# Designing an antibody Fv against a Rhodospirillales anti-sigma factor antagonist

The target is an anti-sigma factor antagonist from a Rhodospirillales bacterium: MDLPSETTGDIVIISPAGRIDHNSAEVFTDAIVSHVDNCAESNQKAIIDMSGVTYMSSVGLRALMIAAKRSKELDVQIVVAGMQPEMKEIFEISRFHLIFDTYASVFDATTELSQ

The starting Fv, numbered sequentially along each chain: VH: QVQLPESGPRLVKPSETLSLTCSVSGELDPEAINLWTWIRQHPGKGLEWIGNIAPDVGAKYSPSLKTRLTISIDTSKNQFYLRLNSATAADTAVYYCARYQLLIWLEIDFFNAIDVWGQGTTVTVSS VL: DIVMTQSPLSLPVTPGEPASISCRSSQSLQTSNGRNLLDWYLQKPGQSPQLLIYLASNRFSGVPDRFSGSGSGTYFTLKISRVEAEDVGVYYCMQSLQLPLTFGQGTKVEIK

Here is the predicted structure of the unmutated complex.
Amino acid sequence: MDLPSETTGDIVIISPAGRIDHNSAEVFTDAIVSHVDNCAESNQKAIIDMSGVTYMSSVGLRALMIAAKRSKELDVQIVVAGMQPEMKEIFEISRFHLIFDTYASVFDATTELSQ
Amino acid sequence: QVQLPESGPRLVKPSETLSLTCSVSGELDPEAINLWTWIRQHPGKGLEWIGNIAPDVGAKYSPSLKTRLTISIDTSKNQFYLRLNSATAADTAVYYCARYQLLIWLEIDFFNAIDVWGQGTTVTVSS
Amino acid sequence: DIVMTQSPLSLPVTPGEPASISCRSSQSLQTSNGRNLLDWYLQKPGQSPQLLIYLASNRFSGVPDRFSGSGSGTYFTLKISRVEAEDVGVYYCMQSLQLPLTFGQGTKVEIK
């Protein structure tokens, strides 16, 4: 799974898509951690644009925790944006909305991180 | 059984830093995410969430206290900490540490709640 | 911030009789799939709070079945079918839909 990204100023927007489950979680984990490492080298902040993600299993949620741990180690700010209704439910039930900074849109997240 | 005793000074002078320690004892589920939480209770009043820390992610703070508040953790000592700078009389309260336990099994969402509380420690901010 | 409002604030009860406590939120606590992120706690005299009910209606382990929770959206109820002397204390609702986590003011249940 490739994670397309775009850069706007010091912000990198990482855009996973589809389902993140047992079949894709390891590749997803490796890819998102690589983006965090690159953000650290370039002194950038990261937005995970979830608008293309239709489902995430518990293994996918663990991948987000791994990415968060790496971002903390490297002092990279990472936020989540644009969740579809099914993903928002997964975050709310898991209480991941109490752990991560979440935004309704990439635009809102970009605005907040540009301050 | 998990226990969360609080410790620290019971009397703090105004403008000084209120500092508390919560010691975590007992067996922890390695598959659970624990939000290590501070909650306070003012004299004769209800409960106020102060903030929490997830060890691998970081801290979240009550907006009303955010500018004065630091929550940190030392996993090698099984302790987490509260620092509240520039204390005033309004910070006089009983302070609780607590565990907000998260299970990330979407099929089995039975316990995403605060399931363990410390005994509480009274802190008075006074001259 | 989500404001949690409890009623009544004081509830004198006779042992053996039912009791009911309400909790209202300033906005819906319901997820898109209908789950309510509302918990109930009891603080007995001289003790720390303890969990009673999570997700509006699920009893925590070891909580007697005389306690029940119900409600959805913005209005929730905790009921004690037959109050016992050990049920005295202050009852709090709490929401976990958004930060900051917020509690109701508490309802003090006393034997009259």

All structures here are computed, and every binding outcome is a prediction drawn from them rather than a measurement.

## VH L102I

VH L102, in CDR-H3, rests against target R95 and I99. The L102I form is predicted to grip the target about as tightly as the starting design, which remains the parent.

Isoleucine reaches the same two residues, although VH V57 loses touch with target A68. This spot seems to accept either branching pattern.

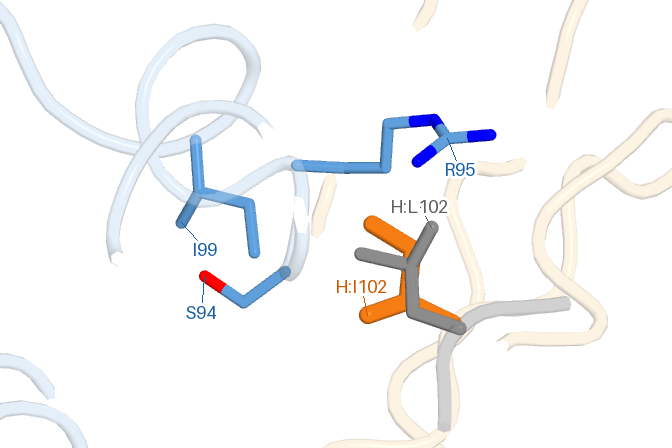
VH L102I beside target S94, R95 and I99, with the old side chain gray, the new one orange and the target's residues blue. Only one of the repeated predictions is pictured each time, with dashes for its possible hydrogen bonds; some don't hold up in repeat predictions, and the text doesn't count them.

## VH Q101L

VH Q101, also in CDR-H3, has no lasting contact with the target. With Q101L, the target is expected to be held more tightly, and this variant becomes the parent.

Leucine makes no steady contact either, and VH V57 again loses target A68. The contacts do not explain the gain.

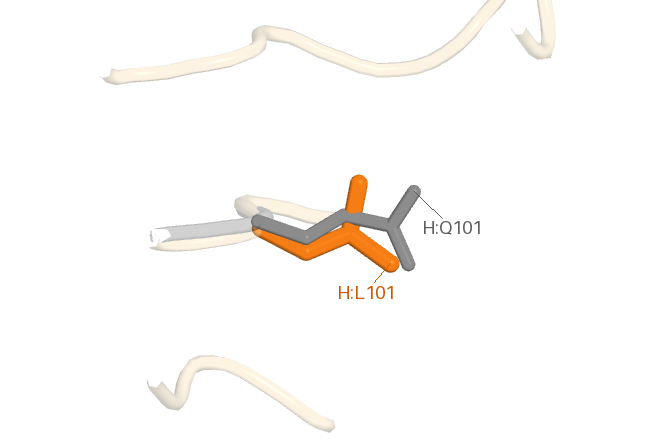
VH Q101L, with no target residue near enough to draw.

## VH L106Q + VL T31I + VL S32R + VL L101A

VH L106 packs against target S57, L61 and I90, and VL L101 against target L98. In CDR-L1, VL T31 and S32 both hydrogen-bond to target E89. With all four substitutions, predicted engagement is impaired, so the parent stays.

VL R32 forms a salt bridge with target E89, VL N33 gains a hydrogen bond to it, and VL I31 lies against target E92 and I93. However, VH Q106 and VL A101 make no steady contact. Losing both leucines' packing may outweigh the gains, though no substitution is isolated.

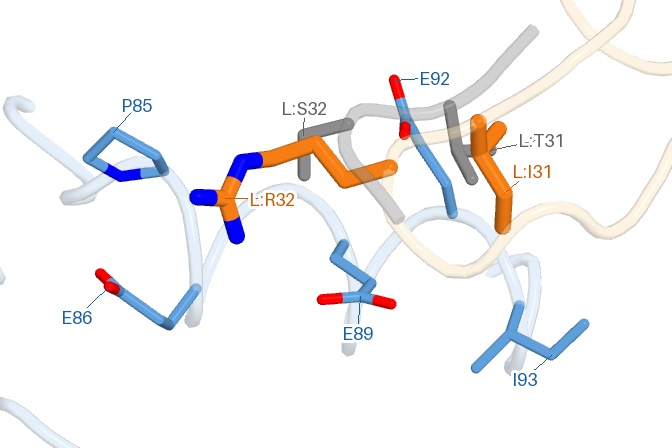
VL S32R and T31I near target P85, E86, E89, E92 and I93.

## VH Y100I

VH Y100 hydrogen-bonds to target R95 and packs against both R95 and L98. The Y100I form is predicted to grip far less tightly and is dropped.

No reliable binding pose emerges. Isoleucine has neither the broad ring nor the hydroxyl, which suggests that hydrophobicity alone is insufficient here.

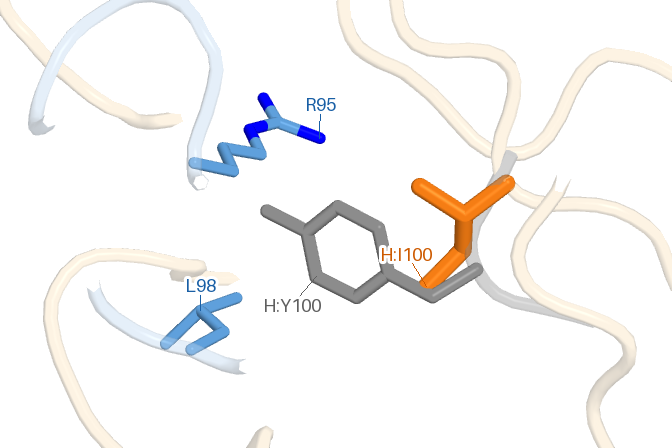
VH Y100I with target R95 and L98.

## VL R35L

VL R35, in CDR-L1, forms a salt bridge with target E89 and leans on target I93. Should R35L be adopted, the modelled hold weakens, so arginine stays.

Leucine still touches I93 but cannot pair with the glutamate. VL T31 also loses its hydrogen bond to target E89, and VL L55 its contact with I93. The arginine probably helps organize this patch.

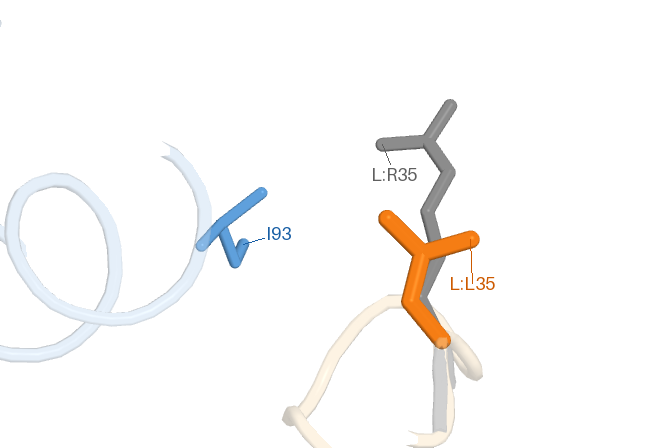
VL R35L beside target I93, with the old binder laid onto the new pose.

## VH K60R + VH Y100L + VH L106V + VL R35K

VH K60 and VL R35 form salt bridges with target D101 and E89, respectively. VH Y100 holds target R95 and L98, while VH L106 covers target S57, L61 and I90. If the binder takes on this set, predicted engagement is severely impaired, and the parent is kept.

The complex cannot be modelled with confidence. Both charges are conserved, so the missing tyrosine is the leading suspect, given Y100I, but the others may contribute.

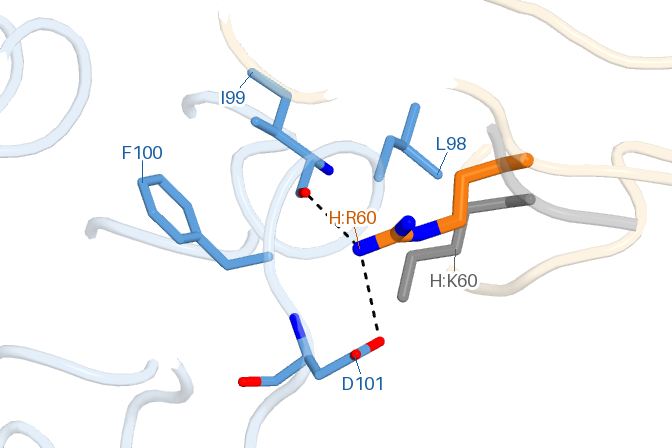
VH K60R near target L98, I99, F100 and D101.

## VH P55L + VH I104Y + VH F110Y + VL L97E

VH P55 and VL L97 make backbone hydrogen bonds to target K72 and H97, respectively. VH I104 sits against target L61, R62 and F96, and VH F110 touches target S94. This form is expected to grip far less tightly and is set aside.

There is no trustworthy pose to inspect. Tyrosine might crowd the space around VH 104, or removing proline might reshape CDR-H2, but these effects cannot be separated.

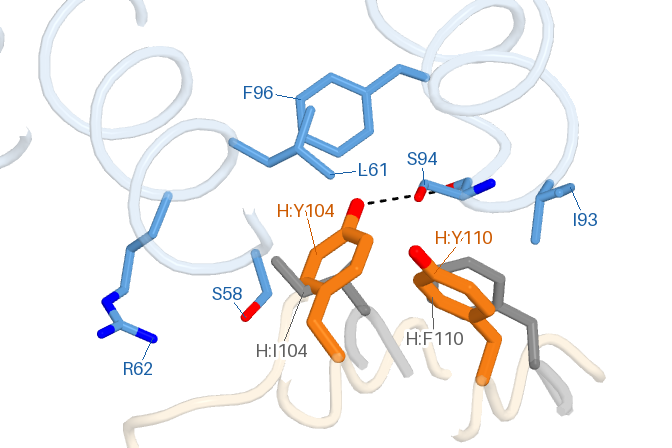
VH I104Y and F110Y among target S58, L61, R62, I93, S94 and F96.

## VH N112Q

VH N112 hydrogen-bonds to the backbone of target I93, packs against target R95 and makes a backbone hydrogen bond with it. With N112Q, the predicted hold is much weaker, so the parent stands.

The variant finds no convincing pose. Glutamine offers the same amide one carbon farther out, which probably misplaces it for bonding to the target's backbone.

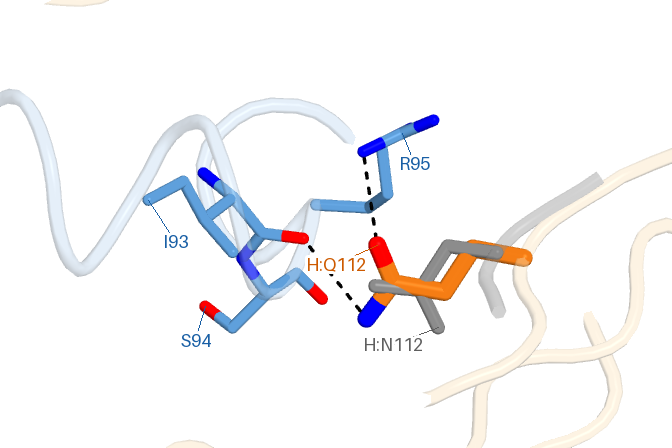
VH N112Q beside target I93, S94 and R95.

## VH F111P

Neighboring VH F111 makes no consistent target contact. If the binder takes on F111P, its predicted engagement is enhanced, and this becomes the parent.

Proline also stays off the target. VH L106 gains packing against target I93, while VL L55 loses that contact and VL S96 loses a hydrogen bond to target R95. Proline restricts the backbone, so it may steady CDR-H3 in a useful shape.

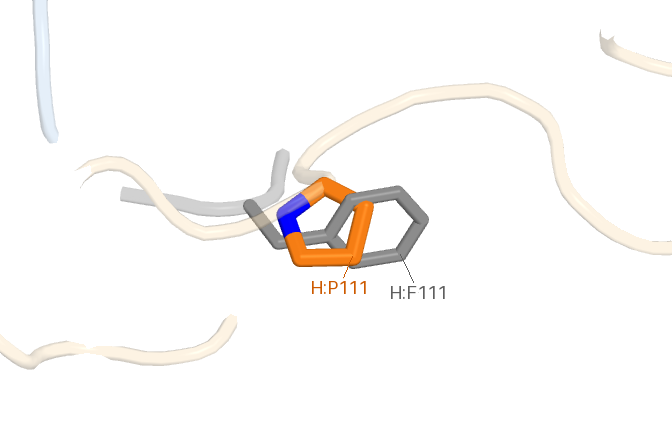
VH F111P, with no target residue within drawing range.

## VH A54L + VH Y100V + VH L106P + VL S96T

VH A54 grazes target I99, VH Y100 engages target R95 and L98, and VH L106 contacts target S57, L61, I90 and I93. VL S96 makes a backbone hydrogen bond with target H97. The combined form is predicted to grip far less tightly and is not kept.

No dependable pose results, as with the earlier replacements of VH Y100. That loss could be enough, although proline at VH 106 might also distort the loop.

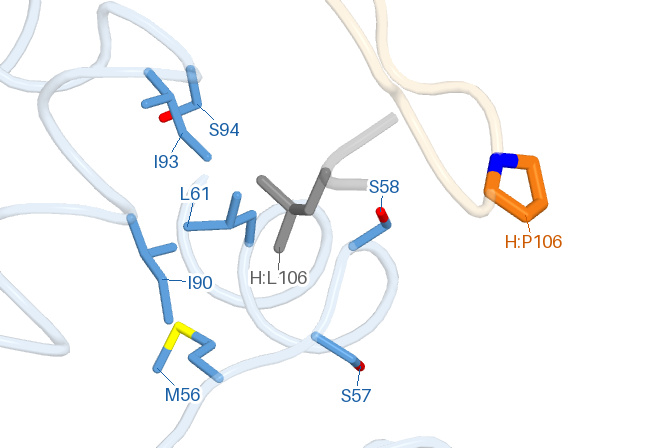
VH L106P near target S57, L61, I90 and I93, with the variant laid onto the parent's pose.

## VL N33Y

VL N33, in CDR-L1, touches target E89 and makes a backbone hydrogen bond with it. Should N33Y be adopted, the target is expected to be held more tightly. The substitution joins the parent.

Tyrosine keeps both interactions and extends to target P85 and E86, while VL S32 also settles against P85. The ring likely helps by covering more of this helix.

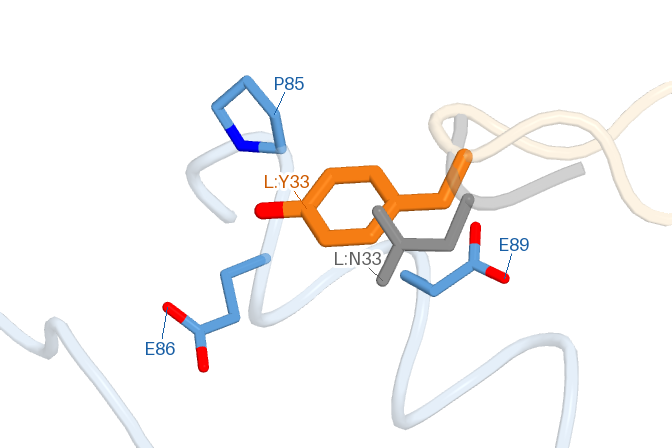
VL N33Y alongside target P85, E86 and E89.

## VH I104L

VH I104 now contacts target S58, L61 and F96. With I104L, predicted engagement is roughly preserved, and the parent is unchanged.

Leucine keeps L61 and F96 and trades S58 for R62, while VH L106 loses target I90. Either isomer appears to fill this largely hydrophobic site.

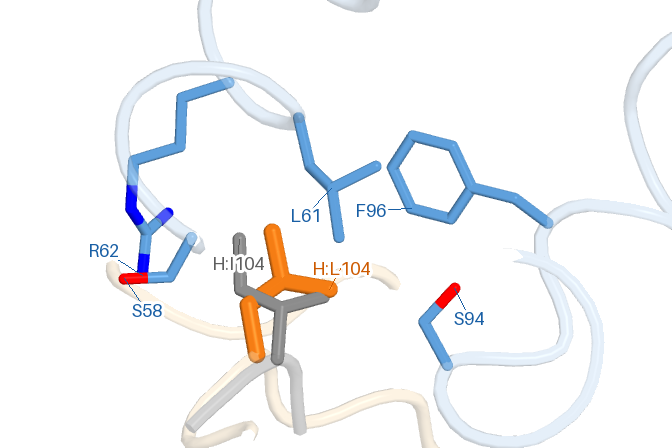
VH I104L among target S58, L61, R62, S94 and F96.

## VH L106V

VH L106 lies against target S57, L61 and I90. The L106V form is predicted to grip about as tightly, so leucine is retained.

Valine keeps all three contacts despite being smaller. It was therefore probably not the main problem in the earlier combination containing it.

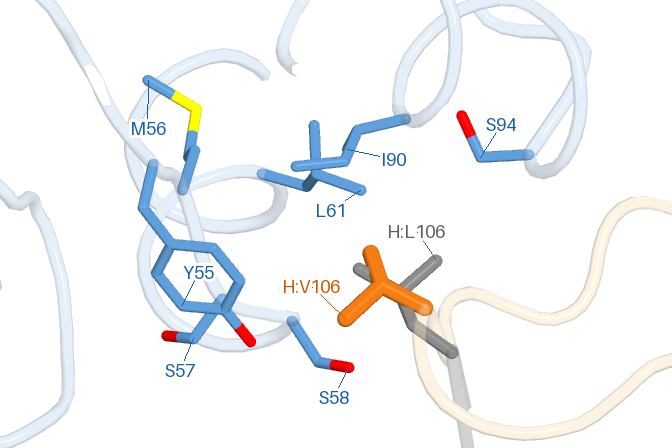
VH L106V near target S57, L61 and I90.

## VH A54V + VH I104L + VH E107G + VL L97S

VH A54 brushes target I99, VH I104 meets target S58, L61 and F96, and VH E107 has no steady contact. VL L97 makes a backbone hydrogen bond with target H97. With these substitutions, the modelled hold is tighter, and all four are carried forward.

VH V54 lightly touches target M65 and I99, VH L104 again trades S58 for R62, and VL S97 keeps the backbone bond. VH V57 shifts from target M65 and I99 toward K69, VH P55 loses its bond to target K72, and VL L37 gains target R95. I104L alone changed little, so the gain presumably involves the other substitutions, but none can be singled out.

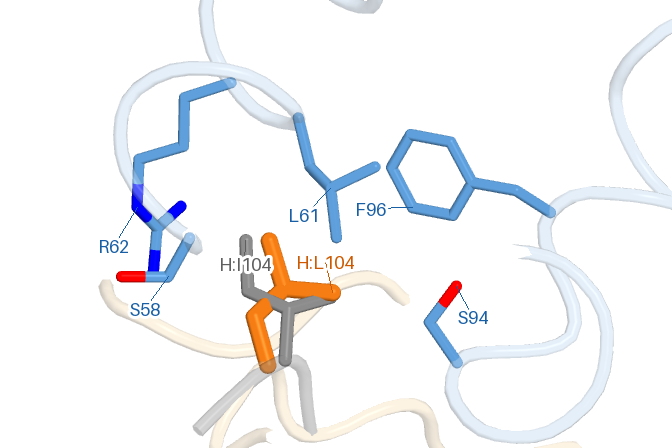
VH I104L in the combined variant, with target S58, L61, R62, S94 and F96.

## The resulting design

The best design carries VH A54V + Q101L + I104L + E107G + F111P and VL N33Y + L97S. It is predicted to bind far better than the start, with a confidently modelled interface.

Its sequence: VH: QVQLPESGPRLVKPSETLSLTCSVSGELDPEAINLWTWIRQHPGKGLEWIGNIVPDVGAKYSPSLKTRLTISIDTSKNQFYLRLNSATAADTAVYYCARYLLLLWLGIDFPNAIDVWGQGTTVTVSS VL: DIVMTQSPLSLPVTPGEPASISCRSSQSLQTSYGRNLLDWYLQKPGQSPQLLIYLASNRFSGVPDRFSGSGSGTYFTLKISRVEAEDVGVYYCMQSSQLPLTFGQGTKVEIK

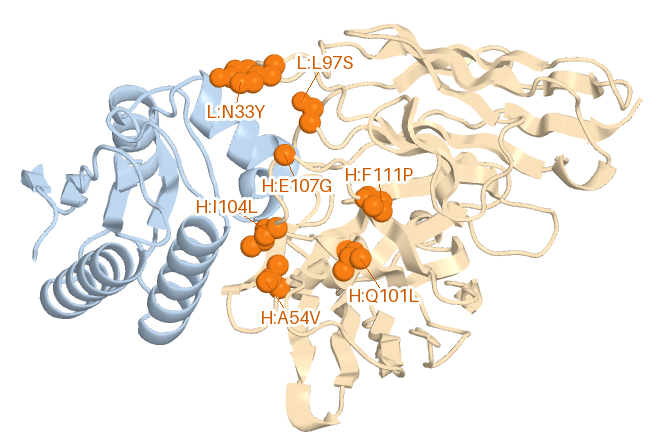
The final complex, with the target pale blue, the binder pale orange and side chains that differ from the start as orange spheres.

## What this target wants

The predictions favor tyrosine at VH 100 and asparagine at VH 112, both engaging target R95 in a loop. Around them, they favor aliphatic side chains: VH 102 against target I99, VH 104 against L61 and F96, VH 106 against I90, and VL 99 and 101 against L98. The similar-sized swaps tested alone at VH 102, 104 and 106 are tolerated.

Near target E89, the models prefer tyrosine at VL 33 and arginine over leucine at VL 35. Salt bridges from VH E31 to target R62 and VH K60 to target D101 persist, though neither is tested alone. Away from direct contact, leucine at VH 101 and proline at VH 111 improve predicted binding.

The predictions argue against an aliphatic residue at VH 100, a longer amide at VH 112 and, less certainly, giving up the hydrophobic packing at VH 106 and VL 101 together.